# Nanobody mutations at the interface with a DUF4440 domain-containing protein

The target is a bacterial DUF4440 domain-containing protein.

Target sequence: MQDLIELENQGWQALTLVGEASKKFYSAVLHDDATIVFSGGIRISGKDKILESLATQPWKSFQIEDPQVISLSENARVFVYKVTAQREGSEPYVAFISSTYVLNNGTWKLILHQQTPL

Starting nanobody, numbered sequentially along the chain: QVQLVESGGGLVQPRGSLRLSCAASGFSLRFYTMSWYRQAPGKEREMVSTISPRGSTTNYSDSVKGRFTISRDNAKNTVYLHMNSLKPEDTAVYYCNALDGLIEPWGQGTQVTVSS

The predicted pose of the binder on its target:
């Protein structure tokens, strides 16, 4: 059984690695109909398009703070948290994040992901 | 459609100057830290400069400090890199990007060539 907070943490951990680690992780975790939403009008729908858009430059480190879980049903949950992430040579990335997971064929899948930079 | 387009590259003599532009379409860049990177043939892409969303904080790699200046015009949805005192080792394809936590919009790049 997957711990959904740990799934979100594993995603950030994959984003700290070079190579194909993040693409492999999100290929397994993304719902086929997933949508991501970021500030400034960024909206990407569909697993394949999201995978094409994944960052290729690794994060140096990250910290997840104040996680909150909203249980919508036995089959749907939302995580809300704050992240601070570091990349060499730039100021920290700080954002509030929500991630919505649905249970799909016995496996939790990320269907909606939203980041709001501070 | 999220897109970044770099322009302003070209062939320049040593100690010359160029101004690069990076125009965003399909999203507003005003919420993002914007960066310039460069990649010379056979080398890894390296960070050149960053600028905070409001322009109040800038950073530069040691190799370009004092010679390059990053700026932004959020009303025009554009970031600039003013390059002065250019050297042959500045020859590279220059890319801009927008920093976020999961995706990373990149442009196709603009070639800068410094010859003697």
């Amino acid at each position: 059984m997957q711990d959904l907070i740990e799934l979100e943490n594993q995603g950030w951990q994959a984003l700290t690695l070079v190579g194909e680690a993040s693409k492999k992780f999100y290929s397994a975790v993304l719902h086929d109909d997933a949508t991501i939403v970021f500030s400034g009008g960024i909206r990407i729908s569909g697993k394949d398009k999201i995978l094409e858009s994944l960052a290729t430059q690794p994060w140096k480190s990250f910290q997840i703070e104040d996680p909150q879980v909203i249980s919508l049903s036995e089959n749907a949950r939302v995580f809300v948290y704050k992240v601070t992430a570091q990349r060499e040579g730039s100021e920290p990335y700080v954002a509030f994040i929500s991630s919505t997971y649905v249970l799909n064929n016995g496996t939790w899948k990320l269907i909606l992901h939203q980041q709001t930079p501070l | 459609q999220v897109q970044l387009v770099e322009s302003g590259g070209g062939l320049v003599q040593p100690r010359g100057s160029l101004r690069l532009s990076c125009a965003a379409s399909g999203f507003s860049l005003r919420f993002y830290t914007m960066s310039w990177y460069r990649q010379a043939p056979g080398k890894e892409r390296e960070m050149v400069s960053t600028i905070s969303p409001r322009g109040s904080t800038t950073n530069y790699s040691d190799s370009v400090k004092g010679r390059f200046t990053i700026s932004r015009d959020n009303a025009k949805n554009t970031v600039y890199l003013h390059m002065n005192s250019l050297k042959p080792e500045d020859t590279a394809v220059y890319y801009c990007n927008a920093l976020d936590g999961l995706i990373e919009p990149w442009g196709q790049g603009t070639q800068v060539t410094v010859s003697s």

All structures and effects on binding described here come from computational prediction, not from laboratory measurement.

## The CDR1 and CDR3 loops

The first mutant combines F31I and Y32F in CDR1 and scores below the starting design. Originally, binder F31 rests on the target's S39–G40 loop, while Y32 touches target S39 and I42 and hydrogen bonds to the S39 backbone. The mutant cannot be placed reliably, so its contacts offer no explanation, and the starting design remains the running best.

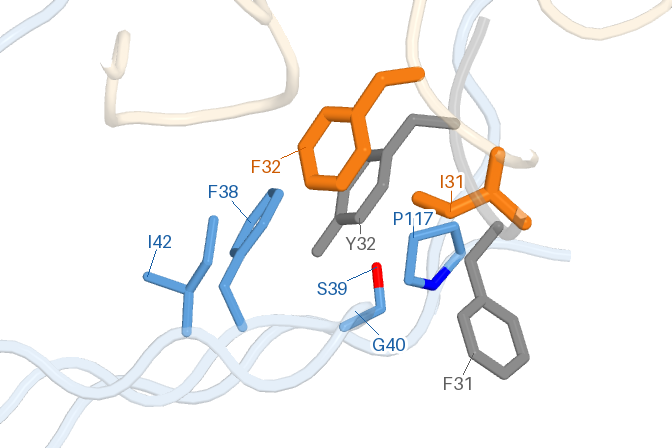
F31I and Y32F beside target S39, G40 and I42, with old side chains in gray, new ones in orange and target residues in blue. Throughout, dashed lines are the polar contacts of just the one model drawn; the description keeps to bonds found in a majority of the models.

T33I in CDR1 with L99M in CDR3 is predicted to stabilize the complex. Binder T33 only grazes target E91, whereas the larger I33 lies against it. M99 keeps the leucine's contact with target W59 but not, in this model, with R87. Better packing at position 33 may contribute, though neither mutation is tested alone. Both are carried forward.

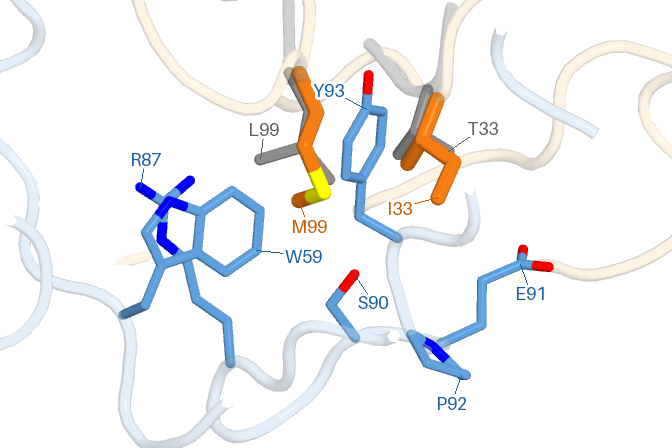
T33I and L99M with target W59, R87, E91 and Y93.

A CDR3 mutant carrying M99G, G101Y and I103Q scores far below the running best. Beforehand, binder M99 touches target W59, the G101 backbone bonds to target Q115, and I103 sits among target I36, F38, I44 and L54. No dependable binding mode emerges afterward. A polar glutamine plausibly suits that hydrophobic patch poorly, but all three mutations could share the cost.

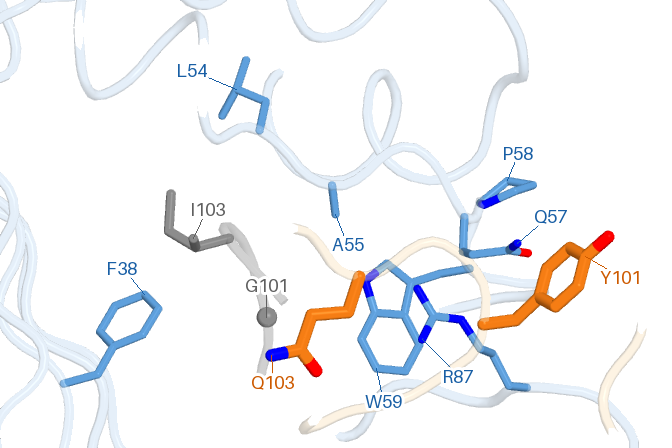
I103Q and G101Y, laid onto the earlier design's pose, near target F38, L54, A55 and W59.

Combining F27E and Y32N in CDR1 with T50I in CDR2 is expected to reduce affinity sharply. In the running best, both aromatic rings lean on target I42, and binder T50 meets target S90. The mutant's position is uncertain, but replacing two rings with polar groups probably removes the hydrophobic cover from I42.

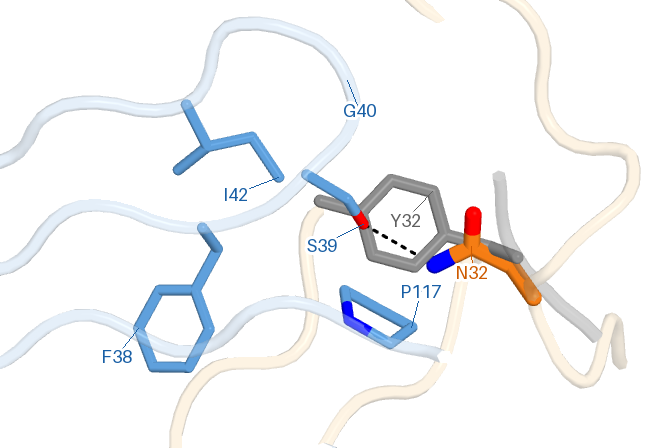
Y32N next to target F38, S39 and I42.

With F27W and Y32F in CDR1 and D100M in CDR3, the design scores above the running best. W27 retains the contact with target I42. F32 gives up the tyrosine's hydrogen bond to the target S39 backbone but adds contacts with F38 and P117. M100 reaches both target F38 and I42, where the aspartate meets only F38, and a nonpolar chain seems the better match for that surface. The gain belongs to the set, and all three mutations are kept.

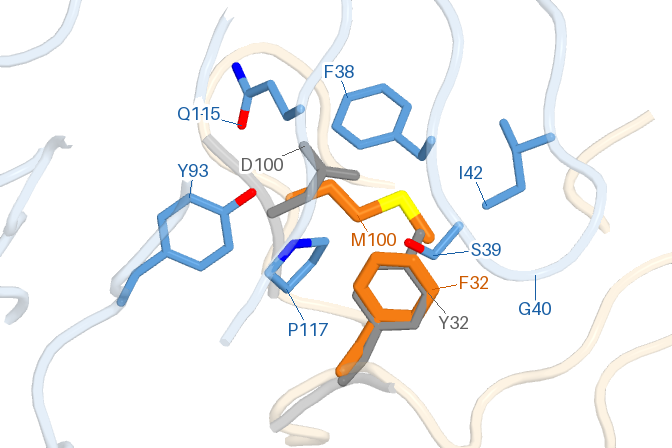
Y32F and D100M among target F38, S39, I42 and P117.

## The end of CDR3 and the edge of CDR2

The single CDR3 mutation E104Y is predicted to destabilize the complex. Binder E104 forms a salt bridge with target R87 and hydrogen bonds to the backbone of target T56 and Q57. Tyrosine still touches R87 and bonds to Q57, but the charge pair and those two backbone interactions disappear. This suggests that the carboxylate is worth more here than added bulk.

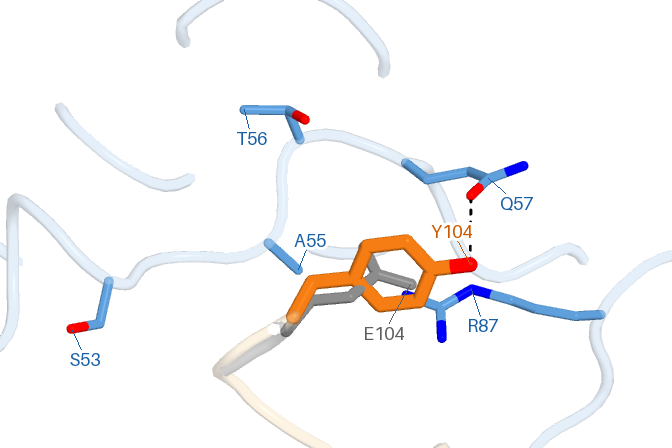
E104Y with target T56, Q57 and R87.

Pairing N59S in CDR2 with I103P in CDR3 gives a mutant that scores far below the running best. S59 exchanges a packing contact with target G89 for a hydrogen bond to its backbone. P103 keeps the isoleucine's target partners I36, F38 and S53 and adds I44, yet neighboring binder E104 loses its hold on target T56 and Q57. Proline restricts the backbone and lacks an amide hydrogen, so it may distort the loop, although its effect is not isolated.

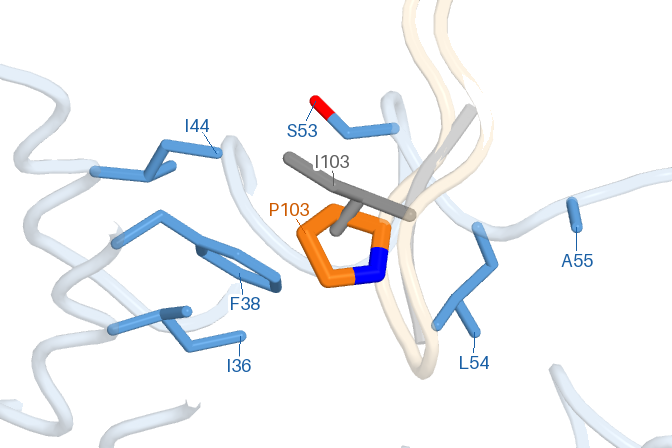
I103P against target I36, F38, I44 and S53.

## CDR1 positions 31 to 33 and the neighboring loops

I33L in CDR1 plus G101R in CDR3 is expected to reduce affinity greatly. In the running best, I33 contacts target E91 and the G101 backbone bonds to target W59. The mutant adopts no trustworthy pose, leaving the cause open, though a long charged side chain may be hard to accommodate in place of glycine.

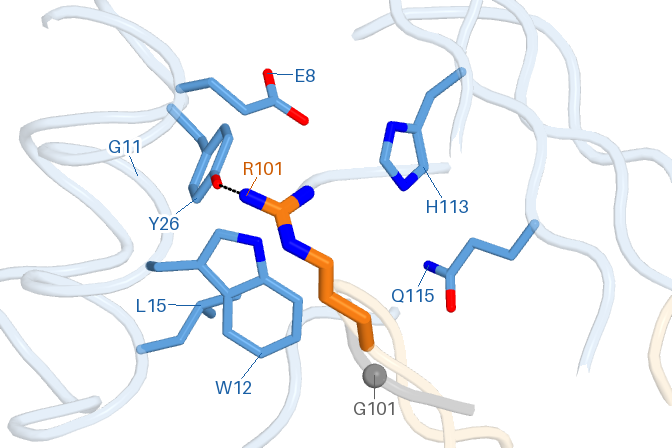
G101R near target E8, W12, Y26 and H113.

F31Y in CDR1 scores about level with the running best and is not adopted. Either ring lies on target S39 and G40, and the added hydroxyl makes no new contact, which is consistent with the unchanged result.

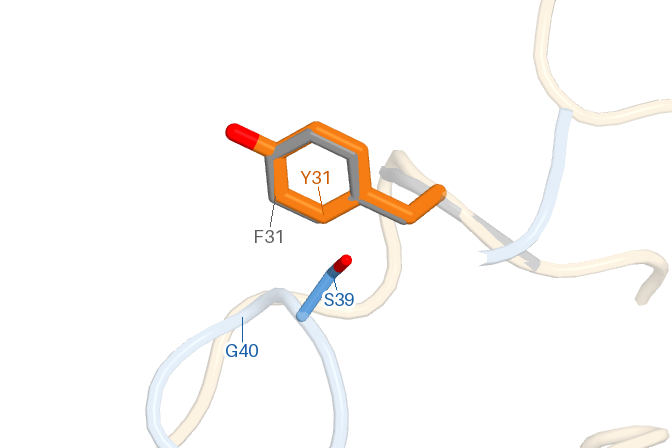
F31Y beside target S39 and G40.

F31N and I33K in CDR1, together with L102V in CDR3, are predicted to destabilize the complex strongly. N31 only brushes target S39 and P117, losing the ring's packing on S39 and G40. The shorter V102 keeps target L15 and Y26 and gains W12, but no longer reaches I36, L54 or H113. K33 adds a salt bridge and a hydrogen bond to target E91, which evidently do not rescue the combination.

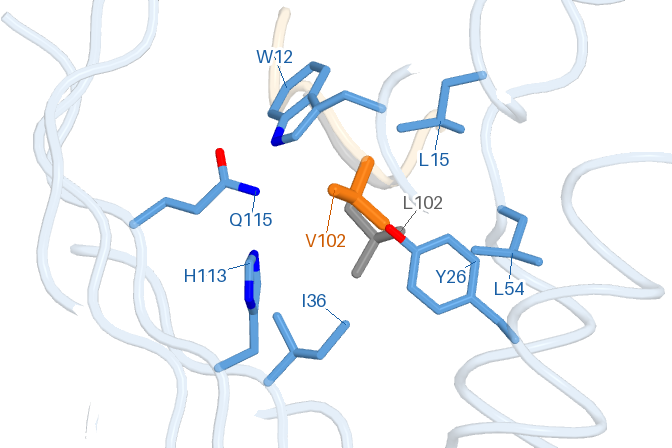
L102V among target W12, L15, Y26, L54 and H113.

F32W in CDR1 is expected to enhance affinity. Tryptophan preserves the phenylalanine's contacts with target F38, S39, I42 and P117, extends to Y93, and restores the hydrogen bond to the S39 backbone. Binder I33 also gains target Y93, although M99 loses it and E104 loses two hydrogen bonds. The indole appears to unite broad packing with a donor like that of the original tyrosine. This mutant becomes the running best.

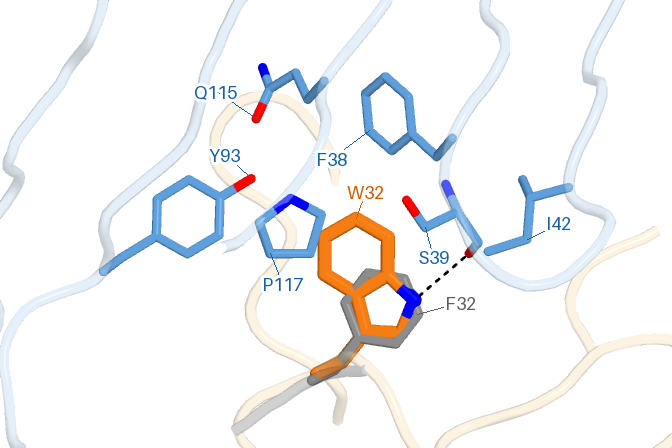
F32W with target F38, S39, I42, Y93 and P117.

The conservative pair I33L in CDR1 and I51V in CDR2 scores below the running best. L33 holds target E91 but loses Y93, and V51 drops the isoleucine's marginal contact with E91. Binder W32 also parts from target I42, and binder T57 from E91. The branching of isoleucine may fit position 33 better, but a contribution from I51V cannot be excluded.

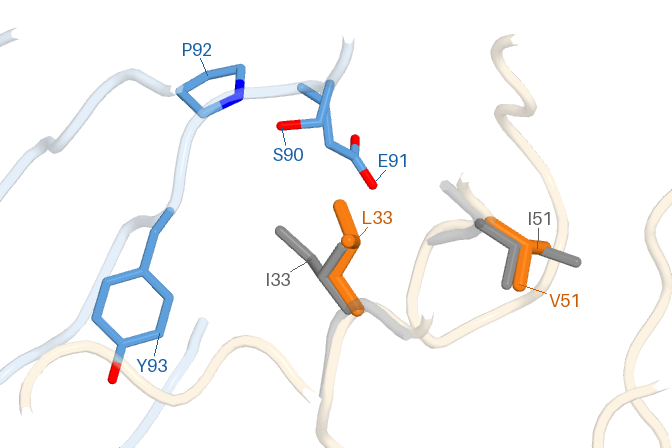
I33L and I51V near target S90, E91 and Y93.

W32K in CDR1 with G101V in CDR3 is predicted to destabilize the complex severely. Lysine still hydrogen bonds to target S39 but supplies none of the tryptophan's packing. V101 touches target W12, W59 and Y93, and its backbone bond moves from target W59 to Q115. A donor alone therefore seems insufficient at position 32, although replacing the glycine may also be costly.

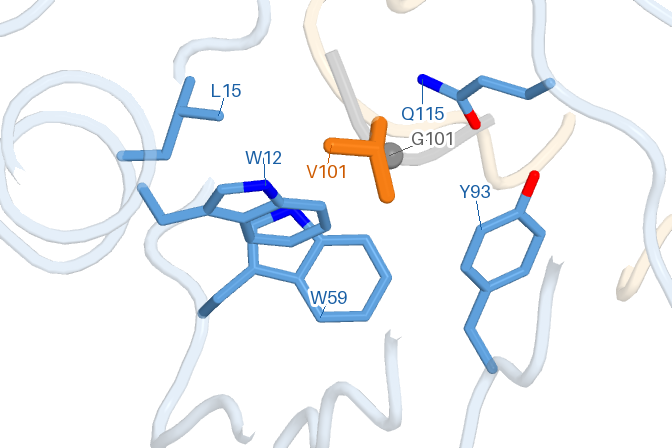
G101V with target W12, W59, Y93 and Q115.

## The CDR3 tip and the target loops around G40 and G89

On its own, G101Y in CDR3 is expected to reduce affinity. Glycine offers just a backbone bond to target W59, while tyrosine lies against target G11, W12, L15, H113 and Q115 and bonds to Y26 and the W12 backbone. Elsewhere, however, binder W32, I33 and L102 lose target I42, Y93 and L54, respectively. Making room for the ring may shift the nanobody enough to outweigh the local gains.

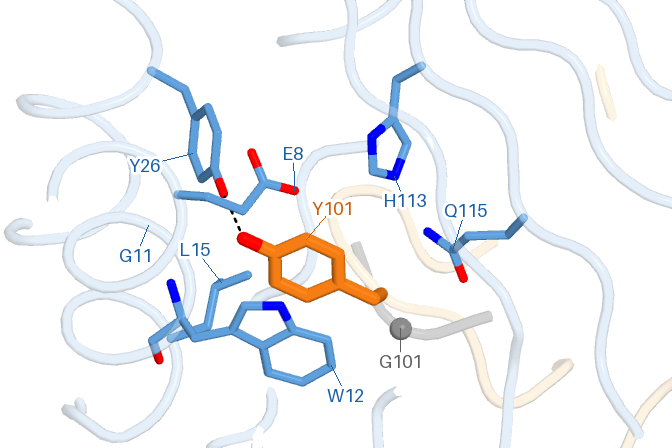
G101Y among target W12, L15, Y26, H113 and Q115.

The CDR2 mutant N59D scores below the running best. Asparagine sits against target G89 and S90, whereas aspartate only skims these residues and E91, and binder I33 loses target Y93. Because the two side chains are nearly the same size, repulsion from the negatively charged E91 is a reasonable inference.

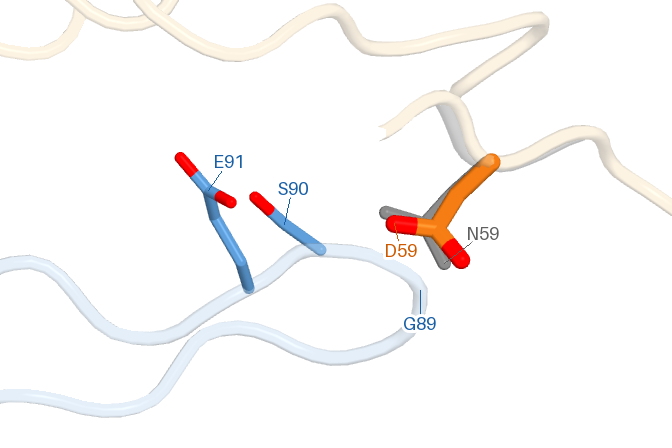
N59D beside target G89, S90 and E91.

S28L in CDR1 leaves predicted affinity essentially unchanged and is not retained. Both residues touch target G40 and form the same hydrogen bond with it, main chain to main chain. That interaction probably depends little on the side chain.

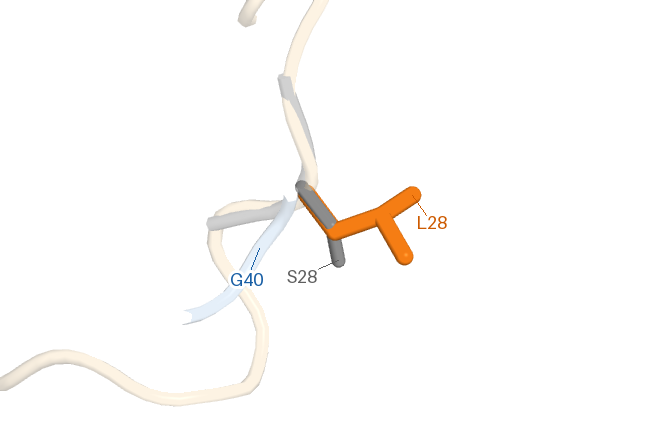
S28L next to target G40.

A CDR1 mutant with W27F, S28T and W32F scores far below the running best. Positions 27 and 28 keep their contacts with target I42 and G40, but F32 loses target Y93 and the bond to the S39 backbone. Binder V2 and I33 also lose target I44 and Y93, respectively. The direction agrees with the earlier gain from F32W, though the contacts do not show how much the other two mutations add to the drop.

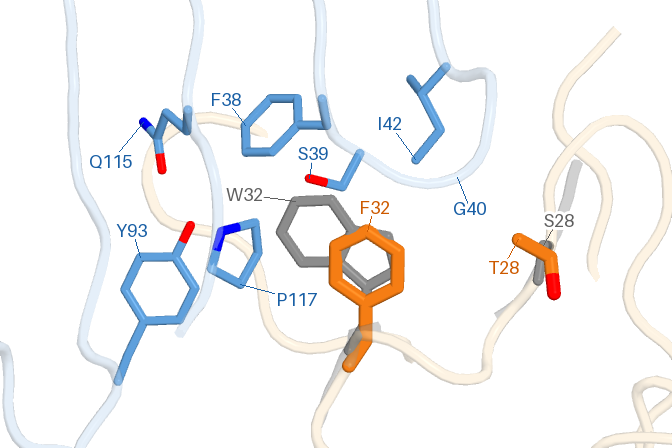
W32F and S28T with target S39, G40, I42 and Y93.

L102N alone, in CDR3, is predicted to destabilize the complex by a wide margin. Leucine nestles against target Y26, L54 and H113. Asparagine keeps the backbone bond to target A55 but leaves those partners, instead touching target L15 and bonding to W59, and CDR1 loses contacts too. The site appears to need a hydrophobic side chain of sufficient reach, which also fits the poor result of the mutant containing L102V.

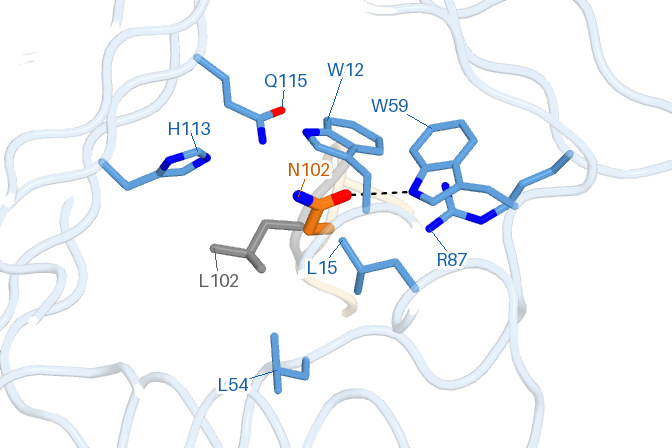
L102N near target L15, L54, W59 and H113.

T57A and N59G in CDR2, combined with G101R in CDR3, are expected to reduce affinity steeply. The shortened CDR2 residues retain only faint contact with target E91 and G89, where threonine and asparagine fit closely. R101 replaces the glycine's bond to target W59 with a salt bridge to target E8, packing against W12 and L15, and hydrogen bonds to Y26, H113 and Q115. The cost may come from the loosened CDR2, the bulk at position 101, or both.

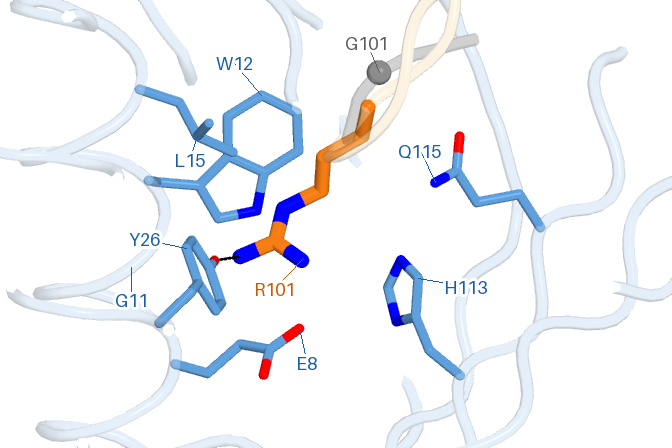
G101R with target E8, W12, L15, Y26 and H113.

## The complete interface

The best design overall is the one produced by F32W. Relative to the starting nanobody it carries F27W, Y32W, T33I, L99M and D100M, and it scores far above that design, with a confidently predicted interface.

Final sequence: QVQLVESGGGLVQPRGSLRLSCAASGWSLRFWIMSWYRQAPGKEREMVSTISPRGSTTNYSDSVKGRFTISRDNAKNTVYLHMNSLKPEDTAVYYCNAMMGLIEPWGQGTQVTVSS

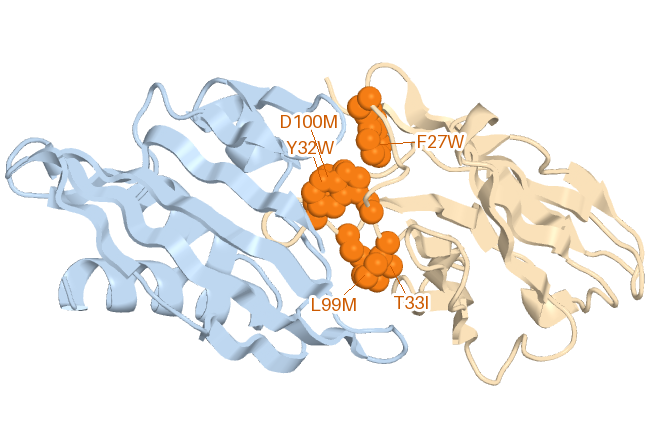
The final complex, with the target in pale blue, the binder in pale orange and side chains that differ from the start as orange spheres.

The predictions favor a binder that covers the target's hydrophobic patch at I36, F38 and I42 with aromatic or aliphatic side chains, here W27, W32, M100 and I103. Single mutations give the clearest support to tryptophan at binder position 32, which both packs and donates a hydrogen bond, and to leucine at 102, against target Y26, L54 and H113. They also favor glycine at 101, glutamate at 104 opposite target R87, and neutral asparagine at 59 beside the target's G89–E91 loop. Binder W27, I33, M99 and M100 are supported only as members of combinations. Position 31 accepts phenylalanine or tyrosine, and position 28 serine or leucine.

The predictions disfavor polar replacements for the hydrophobic anchors, a negative charge at binder position 59 and, less certainly, proline at 103. They also argue against any of the side chains tried at 101: every mutant with valine, tyrosine or arginine there scores below the running best, even when the new residue makes extensive contacts of its own.